Scientist: How does the starting design, a 65-residue minibinder, sit on its target, a DUF6998 domain-containing protein from Erythrobacteraceae?

Target: MTQKHATQTIKEGLADALDELEDPDRNGKKPTLNGQWLGALGEHLVAKAYRATHAGHRVEQYDLEFGAENIEVKSTQADRITNRSLAKKRCSHVAYVRFEAVGTDLWVREMYIRRRGKPGDRPNDPENPRVSEKDRRDLLPSPDGFMIDLRKLSEDPWG

Starting binder: MSERAQRIVDELLEQAGGNPVAAQHAALLYPDDDMREAIRILLERADGDERDRMRTRLPRIVGEL

Computed backbone of the complex, before any changes:
Amino acid sequence: MTQKHATQTIKEGLADALDELEDPDRNGKKPTLNGQWLGALGEHLVAKAYRATHAGHRVEQYDLEFGAENIEVKSTQADRITNRSLAKKRCSHVAYVRFEAVGTDLWVREMYIRRRGKPGDRPNDPENPRVSEKDRRDLLPSPDGFMIDLRKLSEDPWG
Amino acid sequence: MSERAQRIVDELLEQAGGNPVAAQHAALLYPDDDMREAIRILLERADGDERDRMRTRLPRIVGEL
Repeated sequence: MTQKHATQTIKEGLADALDELEDPDRNGKKPTLNGQWLGALGEHLVAKAYRATHAGHRVEQYDLEFGAENIEVKSTQADRITNRSLAKKRCSHVAYVRFEAVGTDLWVREMYIRRRGKPGDRPNDPENPRVSEKDRRDLLPSPDGFMIDLRKLSEDPWG
Repeated sequence: MSERAQRIVDELLEQAGGNPVAAQHAALLYPDDDMREAIRILLERADGDERDRMRTRLPRIVGEL
């Protein structure tokens, strides 16, 4: 996805995300945010933090480029990040972003990148590289992560 | 343009409880020019320890500034 496409996807989905977070009929249930929207948001955050470029919409093997390397970005709102199969991905790195909705705010609770294992690497599964808990939070400003005010993103001057 | 960036910084610090390290991460959502100017202002306002943590957490952005 290109940088312009990722930003546009984020902006276009903000109203739906806010409607889900503000839905009074959820009756205490966790909000369910659109997976493609979260994916675009996670890609944007990783691209900005690592100064990586978006690979374009025709590239299915990874999301971002960084010099000669490439990054697959996995975004989730689950309670924890689990190792995911990368068997069909031709990427050198994987980045993980975990979001948590708190009221109408969206928190980034985990954000990290790791080099993907190579065939023959020990003791890691080459498709599901082992990641320590410390490494899962290396880029965060604090152990709690950081907050994204979705309402501010939907307003001018945020664009 | 420092006026727009100052308003962005003030809002980011408010939502971050005055923590410039968290504020710089929230700035990632902005377009590149706004993000860079906001982080530059945050770096100017931060104390030495805060500035070092900002650099450690987002080394590529801070290294460009």

Colleague: Its second helix lies along target P141, F146, L45 and A49, while its third and fifth helices meet the basic target residues K48 and R51. These structures and all the binding effects are computed predictions, not measurements.

Scientist: Binder E11 grazes target K152, and binder L28 packs against target L45, K48 and A49, its backbone hydrogen-bonding to H44. What happens to binding with E11P/L28N?

Colleague: It probably deteriorates sharply, and no reliable pose emerges. Proline may disrupt the first helix, and polar asparagine may suit that greasy patch poorly.

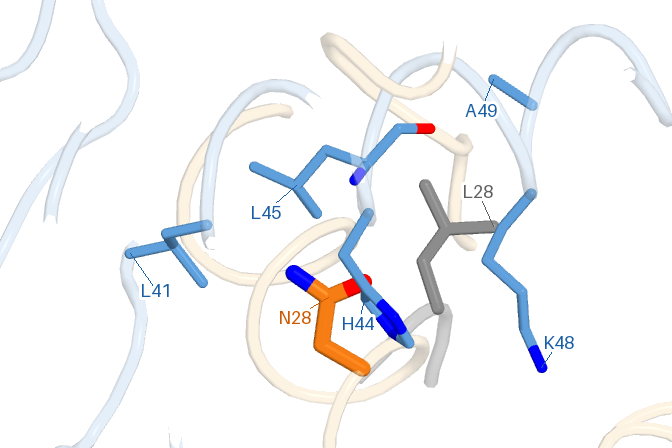
L28N overlaid on the baseline pose near target L45, K48 and A49, with the old side chain gray, the new orange and target residues blue. These views use one predicted model apiece and draw its polar contacts as dashes; the text follows the consensus of the predictions, so the two can differ.

Scientist: Is binding lower or higher after L12I/L28T? Binder L12 has no lasting target contact, unlike L28.

Colleague: Much lower, in the prediction, with no settled placement. Threonine may offer too little nonpolar surface, though L12I could also disturb the fold.

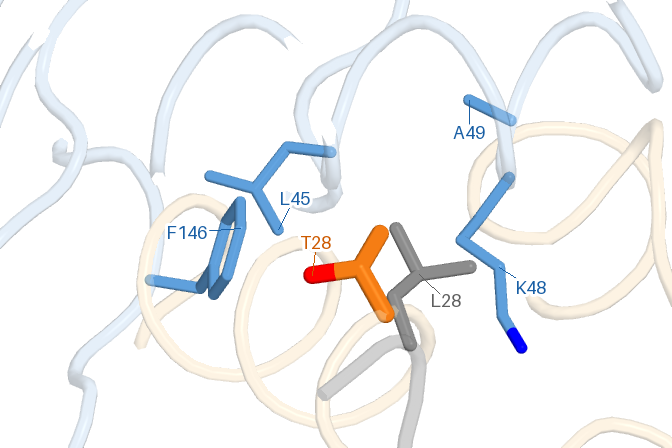
L28T overlaid on the baseline pose near target L45, K48 and A49.

Scientist: Binder I61, in the fifth helix, rests against target R51. If we make I61M, do we lose affinity?

Colleague: Yes, predicted affinity falls steeply, and the docking becomes uncertain. Perhaps long, flexible methionine fits worse than a compact, branched side chain.

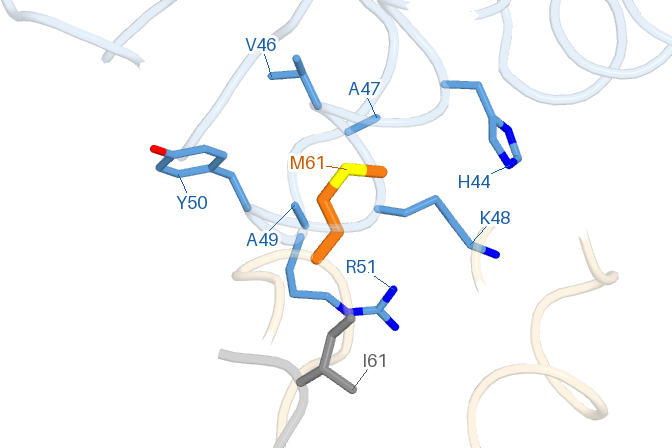
I61M overlaid on the baseline pose near target A49, Y50 and R51.

Scientist: Binder A22 packs against target P141, and the binder's loop residue P31 brushes target K48. Does A22P/P31L cost us anything?

Colleague: Yes, much of the predicted binding, along with any dependable pose. Adding proline could distort the second helix, and removing it could loosen the loop.

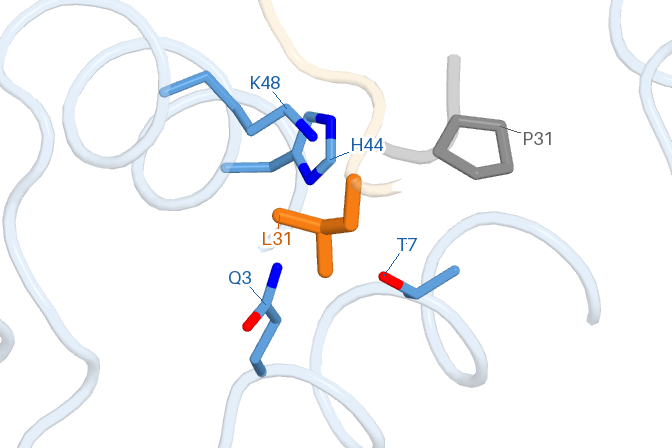
P31L overlaid on the baseline pose near target H44 and K48.

Scientist: Binder D32, in the third helix, forms salt bridges with target K48 and R51. Would changing it along with L28, as L28P/D32N, be an upgrade?

Colleague: No, a large predicted downgrade, without a credible complex. Proline may bend the backbone that meets target H44, and asparagine lacks aspartate's charge. Either could be responsible.

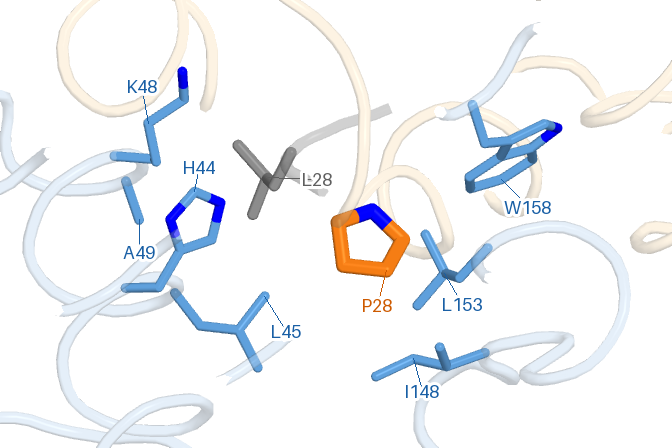
L28P overlaid on the baseline pose near target H44, L45 and K48.

Scientist: Binder H25, in the second helix, hydrogen-bonds to the backbone of target L139 and packs against P141 and F146. Which direction does binding move with H25M?

Colleague: It is predicted to stay about flat, so the baseline stands. Methionine gives up the hydrogen bond but touches target L140, P141 and F146, so nonpolar packing apparently compensates.

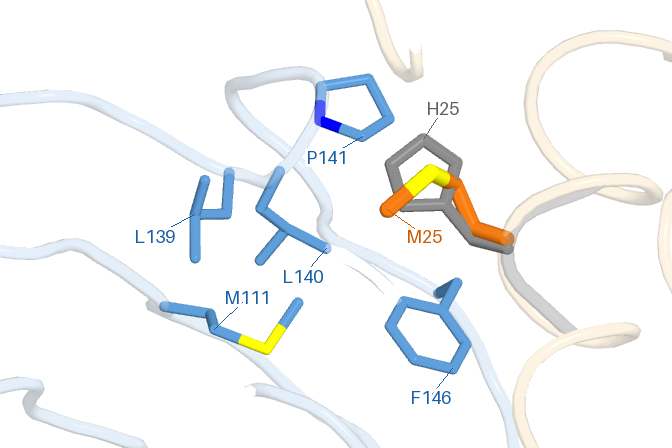
H25M beside target L139, L140, P141 and F146.

Scientist: Binder M35, in the third helix, leans on target K48. What happens with M35S?

Colleague: Binding probably deteriorates badly, and the pose is unresolved. Serine is likely too short to cover the hydrocarbon stretch of that lysine.

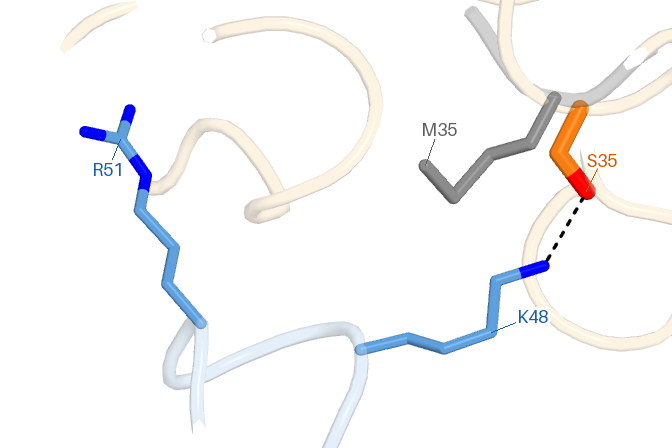
M35S near target K48 and R51.

Scientist: Binder R57, in the fourth helix, hydrogen-bonds to the backbone of target L140. Is binding lower or higher after D32G/R57K, which also replaces the aspartate bridging target K48 and R51?

Colleague: Far lower, as modelled, with no trustworthy placement. Glycine removes the charge, while lysine lacks arginine's reach and hydrogen-bonding geometry. Their effects can't be separated here.

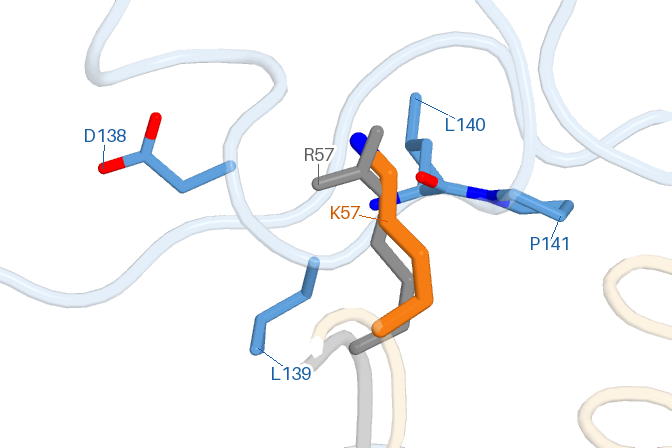
R57K overlaid on the baseline pose near target L139, L140 and P141.

Scientist: The backbone of the binder's loop residue Y30 hydrogen-bonds to target K48, and binder I61 touches target R51. Do we lose affinity with Y30D/I61V?

Colleague: Yes, predicted affinity drops heavily, and no clear pose remains. Aspartate could still make a backbone bond, so the lost ring may matter, but this pair can't establish that.

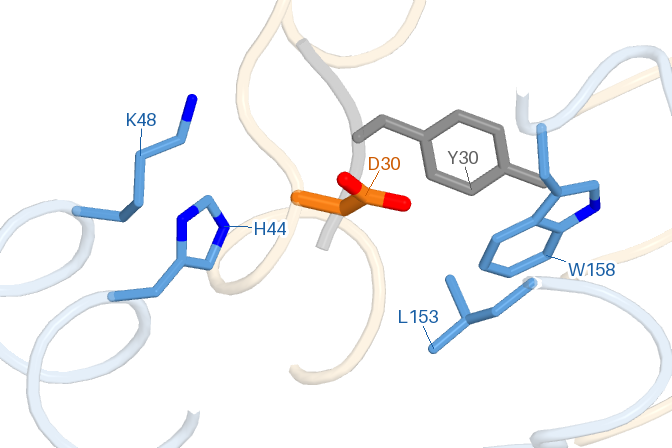
Y30D overlaid on the baseline pose near target K48, L153 and W158.

Scientist: Binder E64, in the fifth helix, packs against target R51 and forms a salt bridge with it. Does E64R cost us anything?

Colleague: Yes, a great deal of predicted binding, and the arrangement becomes uncertain. Reversing the charge likely turns attraction into repulsion.

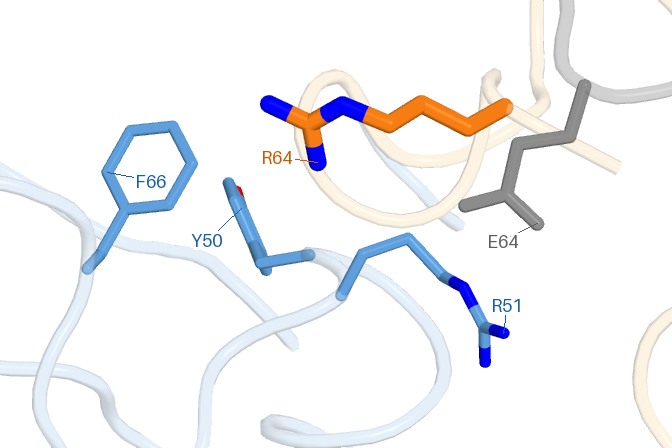
E64R overlaid on the baseline pose near target Y50, R51 and F66.

Scientist: Suppose someone swapped in H25F/I61V, replacing the histidine bonded to target L139 and the isoleucine against target R51. Is that an upgrade?

Colleague: Yes, a predicted upgrade, and it becomes the baseline. F25 packs against target M111, L139, L140, P141 and F146, V61 touches target A49 and R51, and binder R60 gains a hydrogen bond to target Y50. The ring plausibly fills that nonpolar patch better, though neither mutation can take sole credit. Valine's presence here also makes Y30D the likelier culprit earlier.

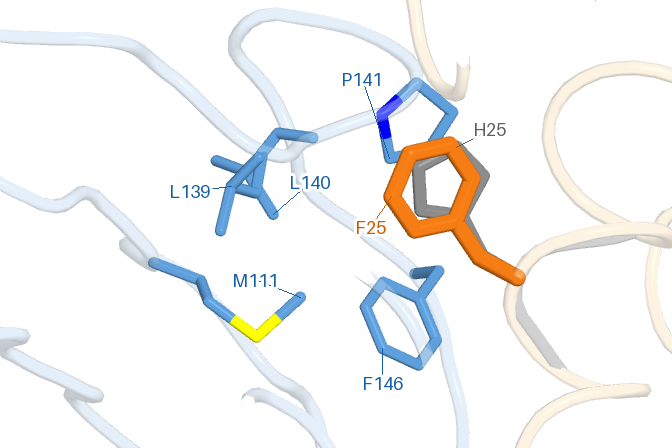
H25F beside target M111, L139, L140, P141 and F146.

Scientist: Binder A38, in the third helix, makes no persistent target contact. Which direction does binding move with A38I?

Colleague: Upward, in the prediction, so the baseline takes it on. Isoleucine makes no steady contact either, and binder R4 loses a salt bridge with target D156. The contacts don't explain the gain; better packing within the binder is one guess.

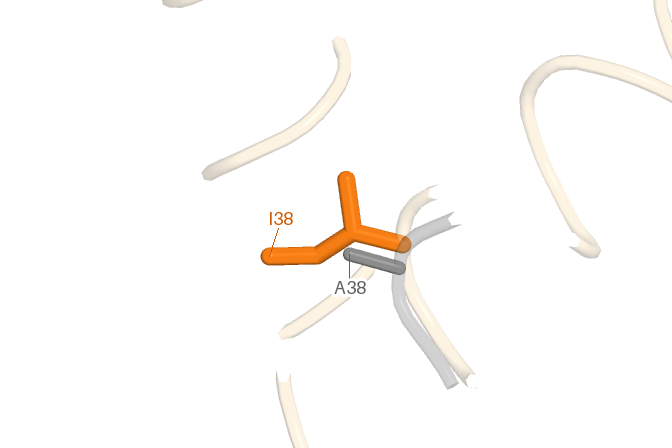
A38I, with no target residue close enough to draw.

Scientist: Binder L28 now packs against target K48 and A49, with backbone hydrogen bonds to H44 and K48. What happens with L28W?

Colleague: Binding probably deteriorates greatly. Tryptophan keeps the packing and the H44 bond, but binder residues 28 and 30 lose their backbone bonds to target K48, and binder D32 loses its bridge to target R51. New contacts, including binder Q15 with target D149, suggest that the bulky ring shifts the interface.

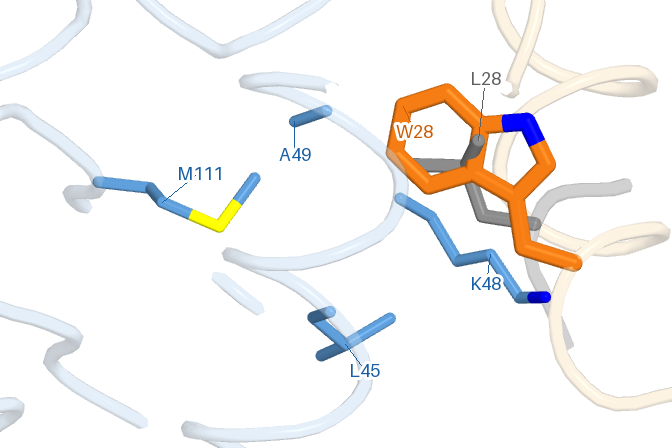
L28W beside target L45, K48 and A49.

Scientist: Binder E11 only skims target K152, as binder A22 now does target G145 and F146. Is binding lower or higher after E11S/A22K?

Colleague: Higher, as computed, and both join the baseline. S11 hydrogen-bonds to target K152, K22 packs against target P141 and forms a salt bridge with D144, and binder R4 regains target D156. Lysine seems well suited to cross the proline and reach the acid, but the serine may contribute too.

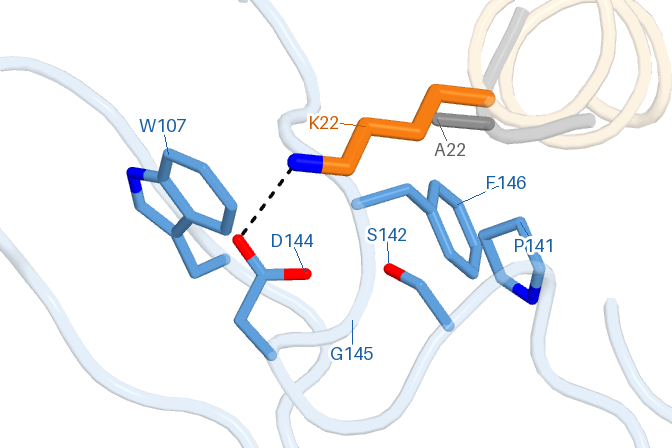
A22K beside target P141, D144 and F146.

Scientist: If we make K22L/L28V, replacing that lysine and the leucine against target K48 and A49, do we lose affinity?

Colleague: Yes, predicted affinity plunges, leaving no convincing pose. Leucine cannot form the salt bridge to target D144, and valine may be too short for its site. Either could hurt.

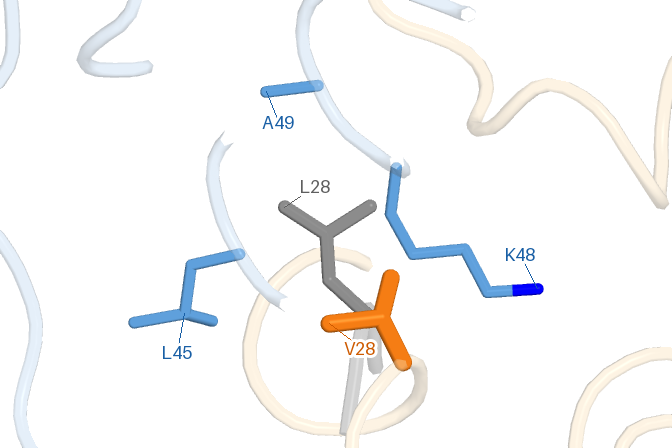
L28V near target L45, K48 and A49.

Scientist: Binder P31 now rests on target P157, while binder R57 packs against target P141 and hydrogen-bonds to its backbone. Does P31I/R57K cost us anything?

Colleague: Yes, the predicted loss is large. I31 touches target W158 and G159 instead, K57 keeps the packing without the hydrogen bond, and binder R4 loses target D156. A looser loop, the missing bond or both could explain it.

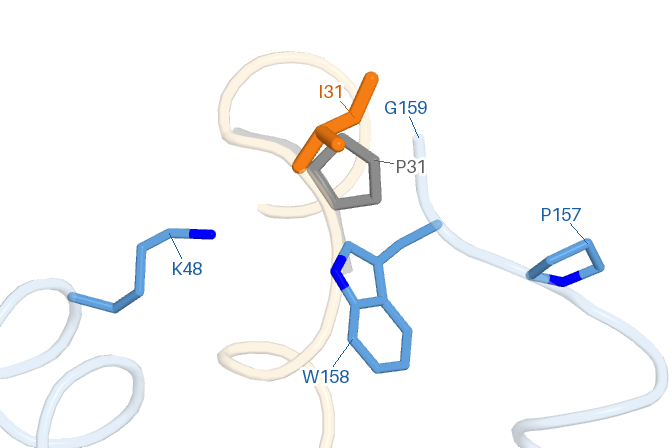
P31I beside target P157, W158 and G159.

Scientist: Binder L29, in the second helix, nestles against target L45, I148 and L153, its backbone hydrogen-bonding to W158. Would L29K be an upgrade?

Colleague: No, a severe predicted downgrade, with no reliable docking, so the baseline stays. Burying a charge among those hydrophobic side chains is probably too costly.

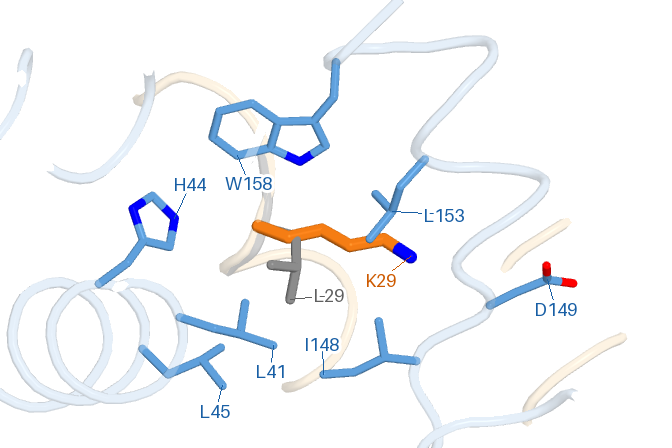
L29K overlaid on the baseline pose near target L45, I148 and L153.

Scientist: Which design comes out best overall?

Colleague: The one carrying E11S/A22K/H25F/A38I/I61V. It has a confidently modelled interface and is predicted to bind far better than the start.

Final binder: MSERAQRIVDSLLEQAGGNPVKAQFAALLYPDDDMREIIRILLERADGDERDRMRTRLPRVVGEL

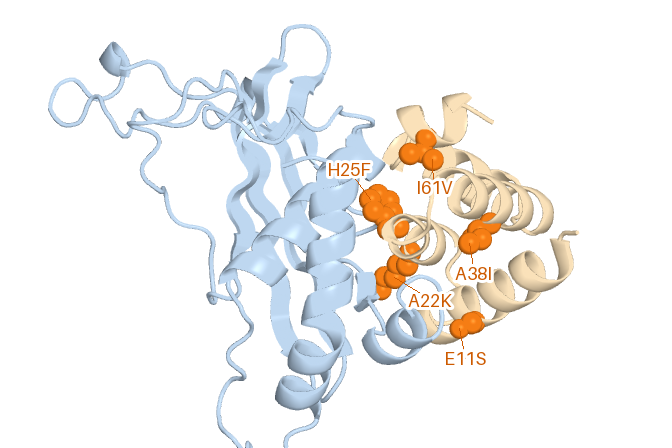
The final complex, with the target pale blue, the binder pale orange and the changed side chains as orange spheres.

Scientist: So what does this target want from a binder?

Colleague: The predictions favor a nonpolar center: phenylalanine at binder position 25 against target P141 and F146, leucine at 28 against K48 and A49, and leucine at 29 against L45, I148 and L153. Around target K48 and R51, they favor acids at binder positions 32 and 64, methionine at 35 and a compact, branched residue at 61. Binder I38 helps without steady target contact. At the edges, the best design has K22 reaching target D144 and S11 reaching target K152, and it retains Y30, P31 and R57. Evidence for those, and for F25, V61 and D32, comes from paired mutations.

The predictions argue against a charge at 29, a positive residue at 64, serine at 35, methionine at 61 and extra bulk at 28. Less certainly, they also disfavor smaller or polar residues at 28 and new prolines in the helices.